# Designing a minibinder against the sheet edge of a glyoxalase-like domain

An exposed β-strand poses a two-part chemical problem. Its backbone offers hydrogen bonds that a partner can satisfy only by lying in register, while its side chains point to alternate faces of the sheet, each needing its own complement of greasy and polar groups. That was the situation at this site on a glyoxalase-like domain-containing protein from Myxococcota, whose sequence here may cover just one domain. All structures and outcomes below were computed, so they are predictions of binding and not measurements.

Target sequence: MQHSVELVMMQAREVAPTAAFYVEALGFEHLGGDADGATLQRGSLQLVIQRDPEFTPASGPRVHVPVELPTLESVWEHDRASNPDLPGPQLAAGGIFEYLTRDPAGNVVRLKAPIPTSAPPTPR

Starting minibinder, 66 residues: SEEEEEEYEESGEIYEEPGFFSIRLSRRSFLRFNAFKRELLRKGVDKNKFPRFISFLKKLKREDLQ

In the starting model, binder residues 19 to 25 ran antiparallel to target residues 5 to 11. The binder's second and third helices covered the face bearing the target's Val5, Leu7 and Met9, while binder Phe20 lay over target Val8 on the other face. A script chose the mutations, and each round was built on the best design so far and compared with it.

## The paired strand and its neighbours

Round 1 introduced Y15H+I23V. The binder's Tyr15 had rested against target Pro61, and Ile23 had met target Leu7 through both backbone hydrogen bonding and side-chain packing. The result was a predicted gain, and both mutations were carried forward. His15 made no lasting target contact, and Val23 retained only the backbone bond. Elsewhere, binder Leu57 reached target Met9, while binder Phe50 left target Val48. Valine suits β-strands, but these contacts did not explain the gain, and neither mutation could be credited alone.

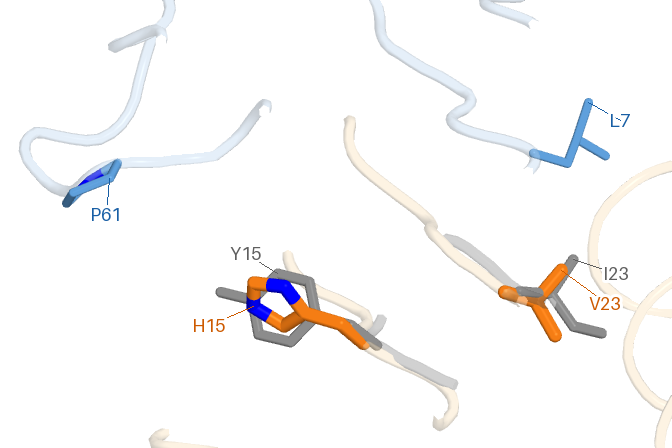
Y15H+I23V beside target Leu7 and Pro61, with old side chains in gray, new ones in orange and target residues in blue. Only one of the repeated predictions is pictured each time, with dashes for its possible hydrogen bonds; the text counts only contacts that most of the models share.

Round 2 tried L25T+K37S. Binder Leu25 had paired with the backbone of target Val5, and Lys37 had hydrogen-bonded to target Thr39. This variant scored far below the best design so far. Thr25 preserved the pairing and touched target Leu7, but Ser37 only grazed target Thr39 and Gln46. New contacts from the binder's Phe30, Phe33 and Leu41 did not compensate. Serine was probably too short to replace lysine, though shrinking the hydrophobic side chain at 25 may also have mattered.

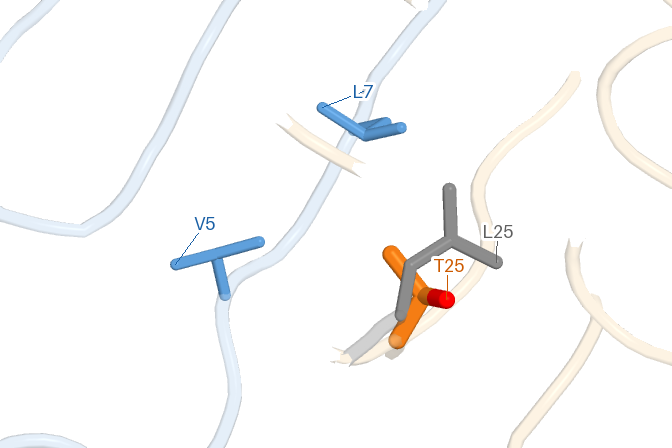
L25T with target Val5 and Leu7.

In round 3, E17V+F53Q replaced a binder glutamate that formed a salt bridge with target Arg62 and a phenylalanine that lay against target Met9. A large predicted loss followed, and the complex could not be modelled with confidence. Either change was a plausible cause, since valine cannot pair with a charge and glutamine offers methionine little nonpolar surface.

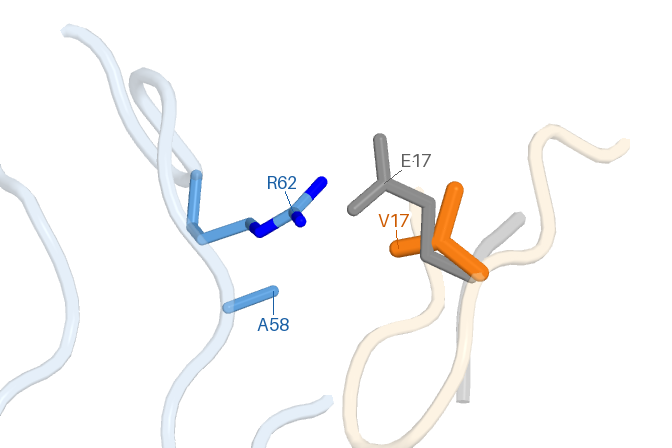
E17V near target Ala58 and Arg62.

Round 4 combined L25P+N34A. Binder Leu25 had supplied the backbone pairing with target Val5, whereas Asn34 had only brushed target Gln46. The pair was predicted to be severely damaging, leaving no reliable binding arrangement. Proline was the likelier culprit, because it lacks an amide hydrogen and fits poorly in a paired strand, but it was not tested alone.

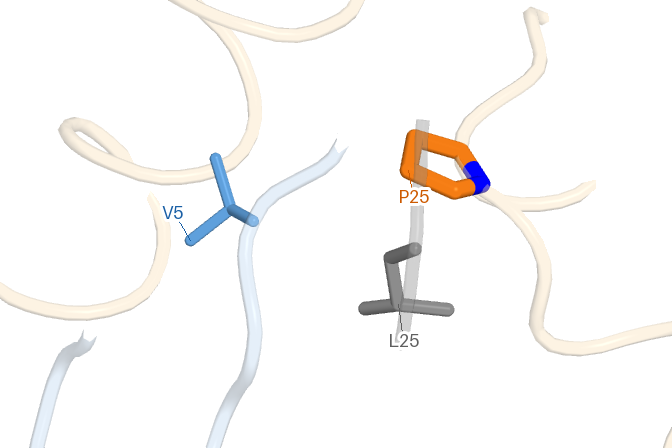
L25P, laid onto the earlier design's pose, beside target Val5.

## Around the target's Met9 and Val5

Round 5 made the single mutation F21V, at a binder residue that touched both the backbone and side chain of target Met9. It scored below the best design so far. Val21 kept both interactions, and binder Val23 and Phe33 picked up target Leu7 and Met9 respectively, but binder Leu57 lost Met9. The smaller side chain may have rearranged the local packing unfavorably in this version of the binder.

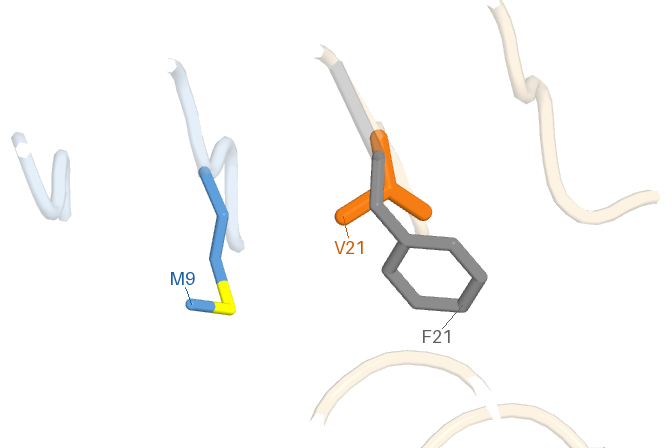
F21V against target Met9.

Round 6 tested F21V+F53L, exchanging two binder rings that both contacted target Met9. This too gave a predicted loss. Leu53 still reached Met9, while Val21 held only its backbone bond. The binder's Val23, Phe33 and Lys37 gained contacts with target Leu7, Met9 and Val48 respectively. Since F21V had already scored lower alone, there was no need to blame the leucine.

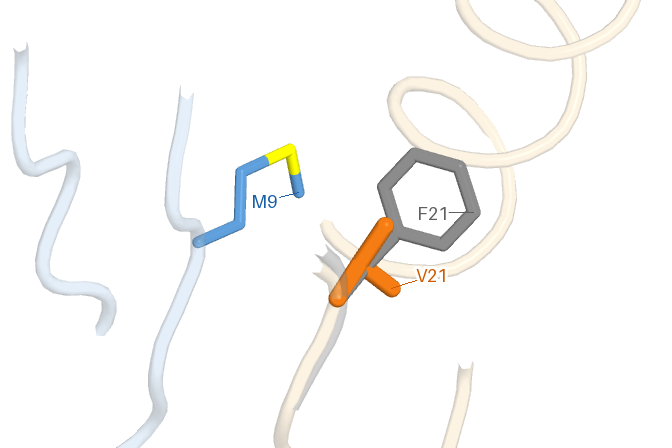
F21V and target Met9 in the F21V+F53L variant.

Round 7 turned to the second helix with F30V. Binder Phe30 had spanned target Val5 and Gln46. The mutation was predicted to be advantageous and was kept. Val30 stayed against Val5 and gave up Gln46. As the only change, it earned the credit: a compact hydrophobic group apparently suited this spot, perhaps because the ring had crowded the polar glutamine.

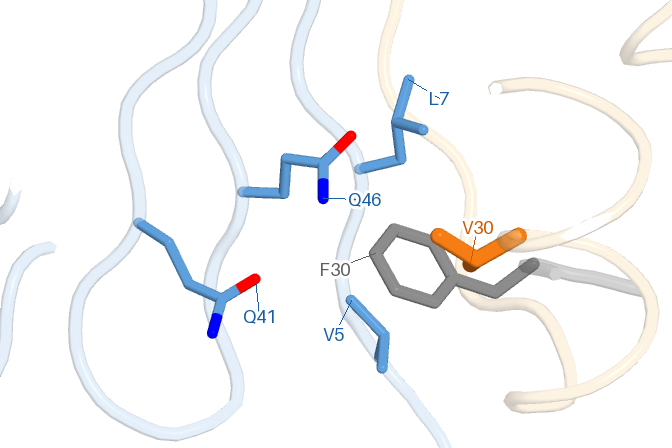
F30V among target Val5, Leu7, Gln41 and Gln46.

## The face bearing the target's Val8 and Arg62

Round 8 brought in E10A+F20E. Binder Glu10 had no persistent target contact, while Phe20 lay across target Val8 and Arg62. The predicted loss was large, with no dependable model of the complex. Glutamate might seem a good partner for arginine, but it would also put a charge against Val8 and remove a broad packing surface. That was the more likely explanation, although E10A could have affected the binder's own fold.

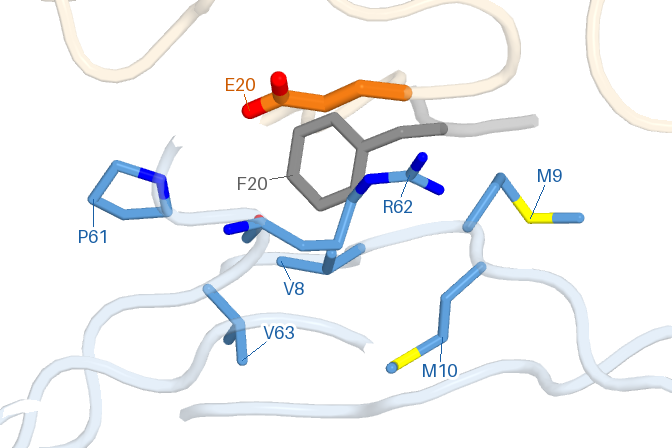
F20E with target Val8, Met10, Pro61, Arg62 and their neighbours.

Round 9 paired E17V+K49H. In the current model, binder Glu17 had no steady partner on the target, and Lys49 made only glancing contact with target Gln50. The variant fell far below the best design so far and could not be placed confidently. Those sparse contacts did not explain the result. Still, both variants containing E17V had fared badly, suggesting that the glutamate mattered even when its salt bridge was not consistently modelled.

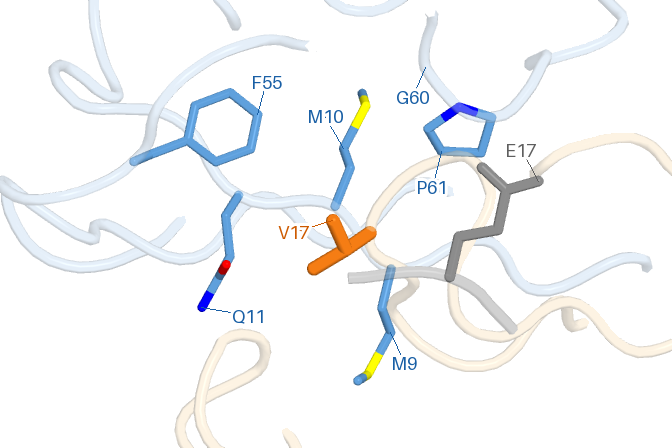
E17V, laid onto the earlier design's pose, near target Met9, Met10, Gln11, Phe55 and Pro61.

Round 10 applied H15M+S22D. Binder His15 had no stable target contact, and Ser22 sat against target Val8. The combination was predicted to be very damaging, and no convincing complex emerged. Aspartate is a poor strand former and would have lain near target Glu6, so charge repulsion was a reasonable suspect. A contribution from Met15 could not be excluded.

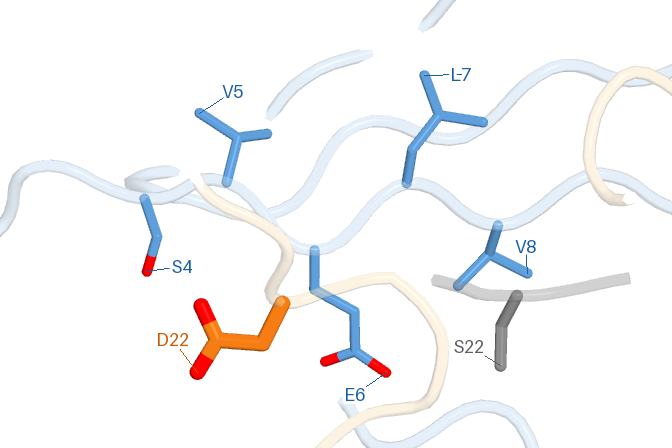
S22D, laid onto the earlier design's pose, alongside target residues Ser4 to Val8.

## The helices and the strand beneath them

Round 11 introduced N34H+F50W. Binder Asn34 had scarcely reached target Gln46, while Phe50 covered target Met9, Met10, Gln11 and Gln50. The pair scored above the best design so far, and both mutations were retained. His34 leaned on target Thr39 and hydrogen-bonded to Gln46, and Trp50 kept the same partners as the phenylalanine. Meanwhile, binder Phe21 lost its packing against Met9, and Lys37 its bond to Thr39. Histidine's longer polar reach, tryptophan's broader ring, or both could have accounted for the gain.

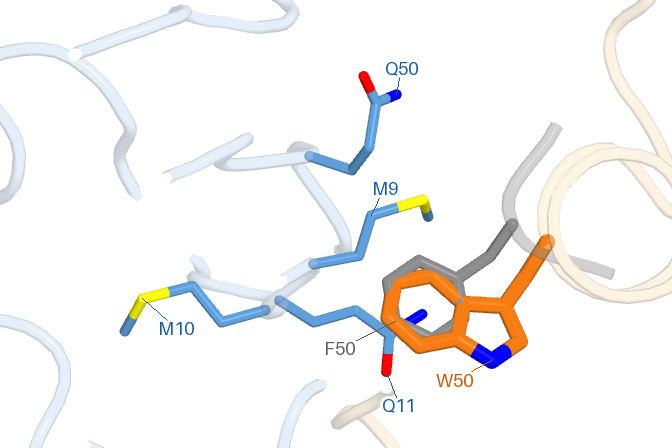
F50W over target Met9, Met10, Gln11 and Gln50.

Round 12 tested F21H alone. By now, binder Phe21 contacted the target only through its backbone bond to Met9. The outcome was a large predicted loss. His21 kept that bond and even added a hydrogen bond and packing with target Arg62, so extra contacts were no guarantee of a better design. A polar ring may have been a poor fit for the hydrophobic cluster beside Met9.

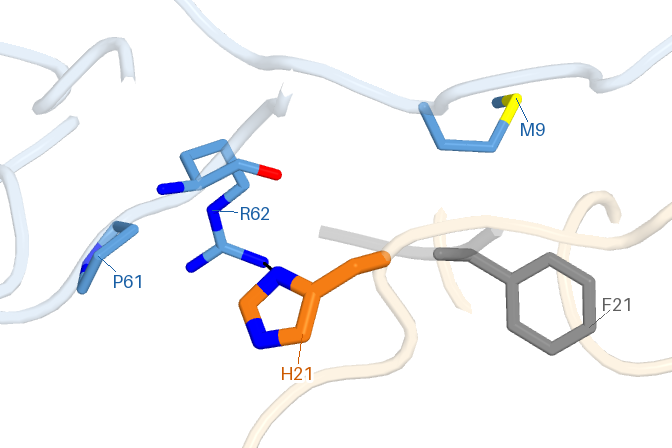
F21H with target Met9, Pro61 and Arg62.

Round 13 revisited F21V+F53L on the updated binder, where Phe21 paired with the backbone of target Met9 and Phe53 touched target Met9 and Gln50. This time the pair was predicted to be tolerated, with no real gain, and it was not adopted. Val21 and Leu53 both contacted the Met9 side chain, while Leu53 missed Gln50 and binder Leu57 lost Met9. The mutations acquired since round 6, perhaps Trp50 in particular, seemed to have made these rings less necessary.

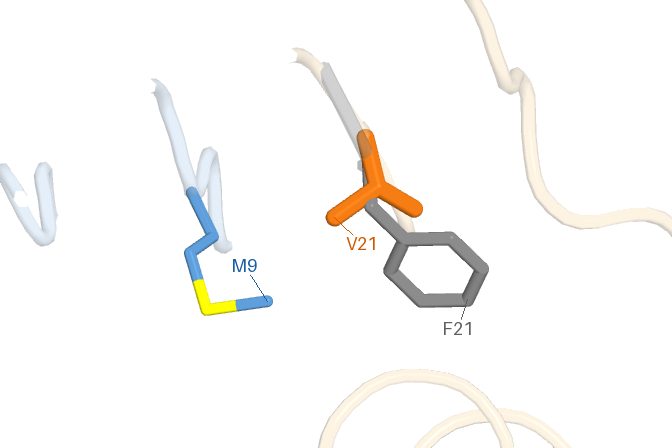
F21V beside target Met9 in the binder carrying Trp50.

Round 14 tried F53L+S55E. Binder Phe53 had bridged target Met9 and Gln50, and Ser55 had no regular target contact. Predicted binding was essentially unchanged, so the best design so far stood. Leu53 maintained the Met9 contact and Glu55 found no steady partner, suggesting that hydrophobic cover at 53 mattered more than reaching Gln50.

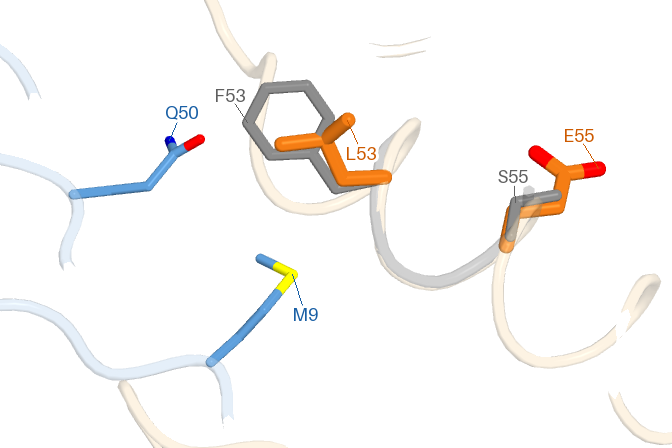
F53L+S55E with target Met9 and Gln50.

Round 15 altered charges with R27E+L41K. Binder Arg27 had rested on target His3, while Leu41 had no consistent contact with the target. The variant scored about level and was set aside. Glu27 made a backbone hydrogen bond to His3 and Lys41 a salt bridge to target Asp34, while binder Lys37 lost target Val48. Salt bridges at an exposed rim often add little, because water already solvates both charges well.

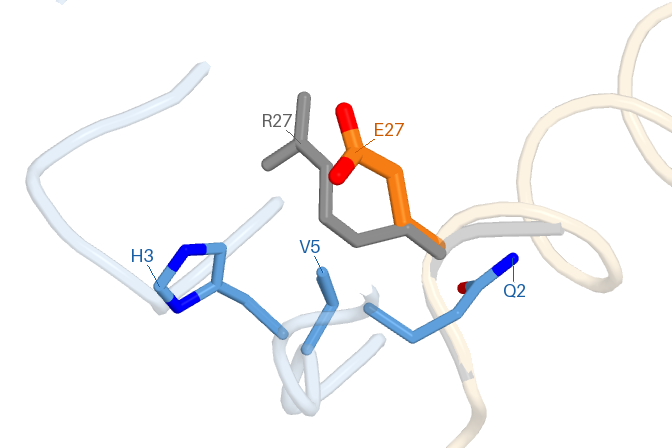
R27E near target Gln2, His3 and Val5.

Round 16 made V23L, where binder Val23 had only a backbone bond to target Leu7. There was no appreciable predicted change, and valine stayed. Leu23 added side-chain contact with Leu7, while binder Ser22 traded its hydrogen bond to target Glu6 for contact with Val8. The backbone pairing seemed to matter more here than the exact aliphatic side chain.

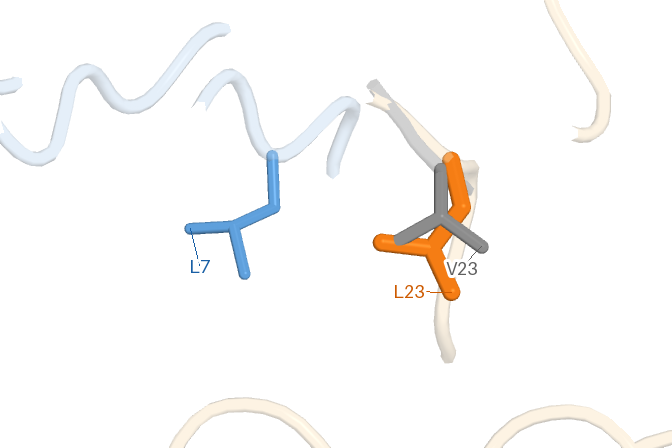
V23L against target Leu7.

## What this target wants from a binder

The best design overall came from round 11 and carried Y15H+I23V+F30V+N34H+F50W. It scored far above the starting design, and its interface was predicted with confidence.

Final sequence: SEEEEEEYEESGEIHEEPGFFSVRLSRRSVLRFHAFKRELLRKGVDKNKWPRFISFLKKLKREDLQ

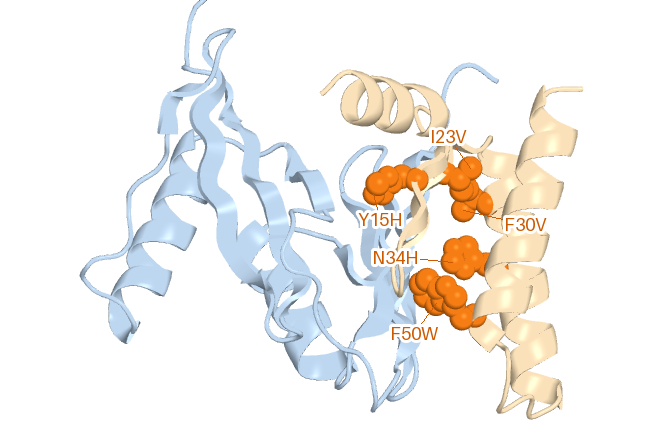
The whole final complex, with the target in pale blue, the binder in pale orange and side chains that differ from the start as orange spheres.

The predictions favor an unbroken strand in which binder residues 19, 21, 23 and 25 pair with the backbone of target Gln11, Met9, Leu7 and Val5. Position 21 should be hydrophobic, with phenylalanine the safest choice, and 23 accepts valine or leucine. On the other face, the preferred design keeps Phe20 over target Val8 and Arg62, Glu17 near Arg62, and Ser22 and Arg24 engaging target Glu6.

In the helices, the models favor a small hydrophobic residue at binder position 30 against target Val5, and nonpolar side chains at 33, 53 and 57 over target Leu7 and Met9. Trp50 covering target Met9 to Gln11 and Gln50, and His34 meeting target Thr39 and Gln46, were favored as a pair.

The clearest single mutation to avoid is histidine at binder position 21. Valine at 17, acids at 20 or 22, proline or threonine at 25, serine at 37 and glutamine at 53 also warrant caution, although each was seen only alongside another mutation. Extra contacts at the rim did not by themselves improve predicted binding.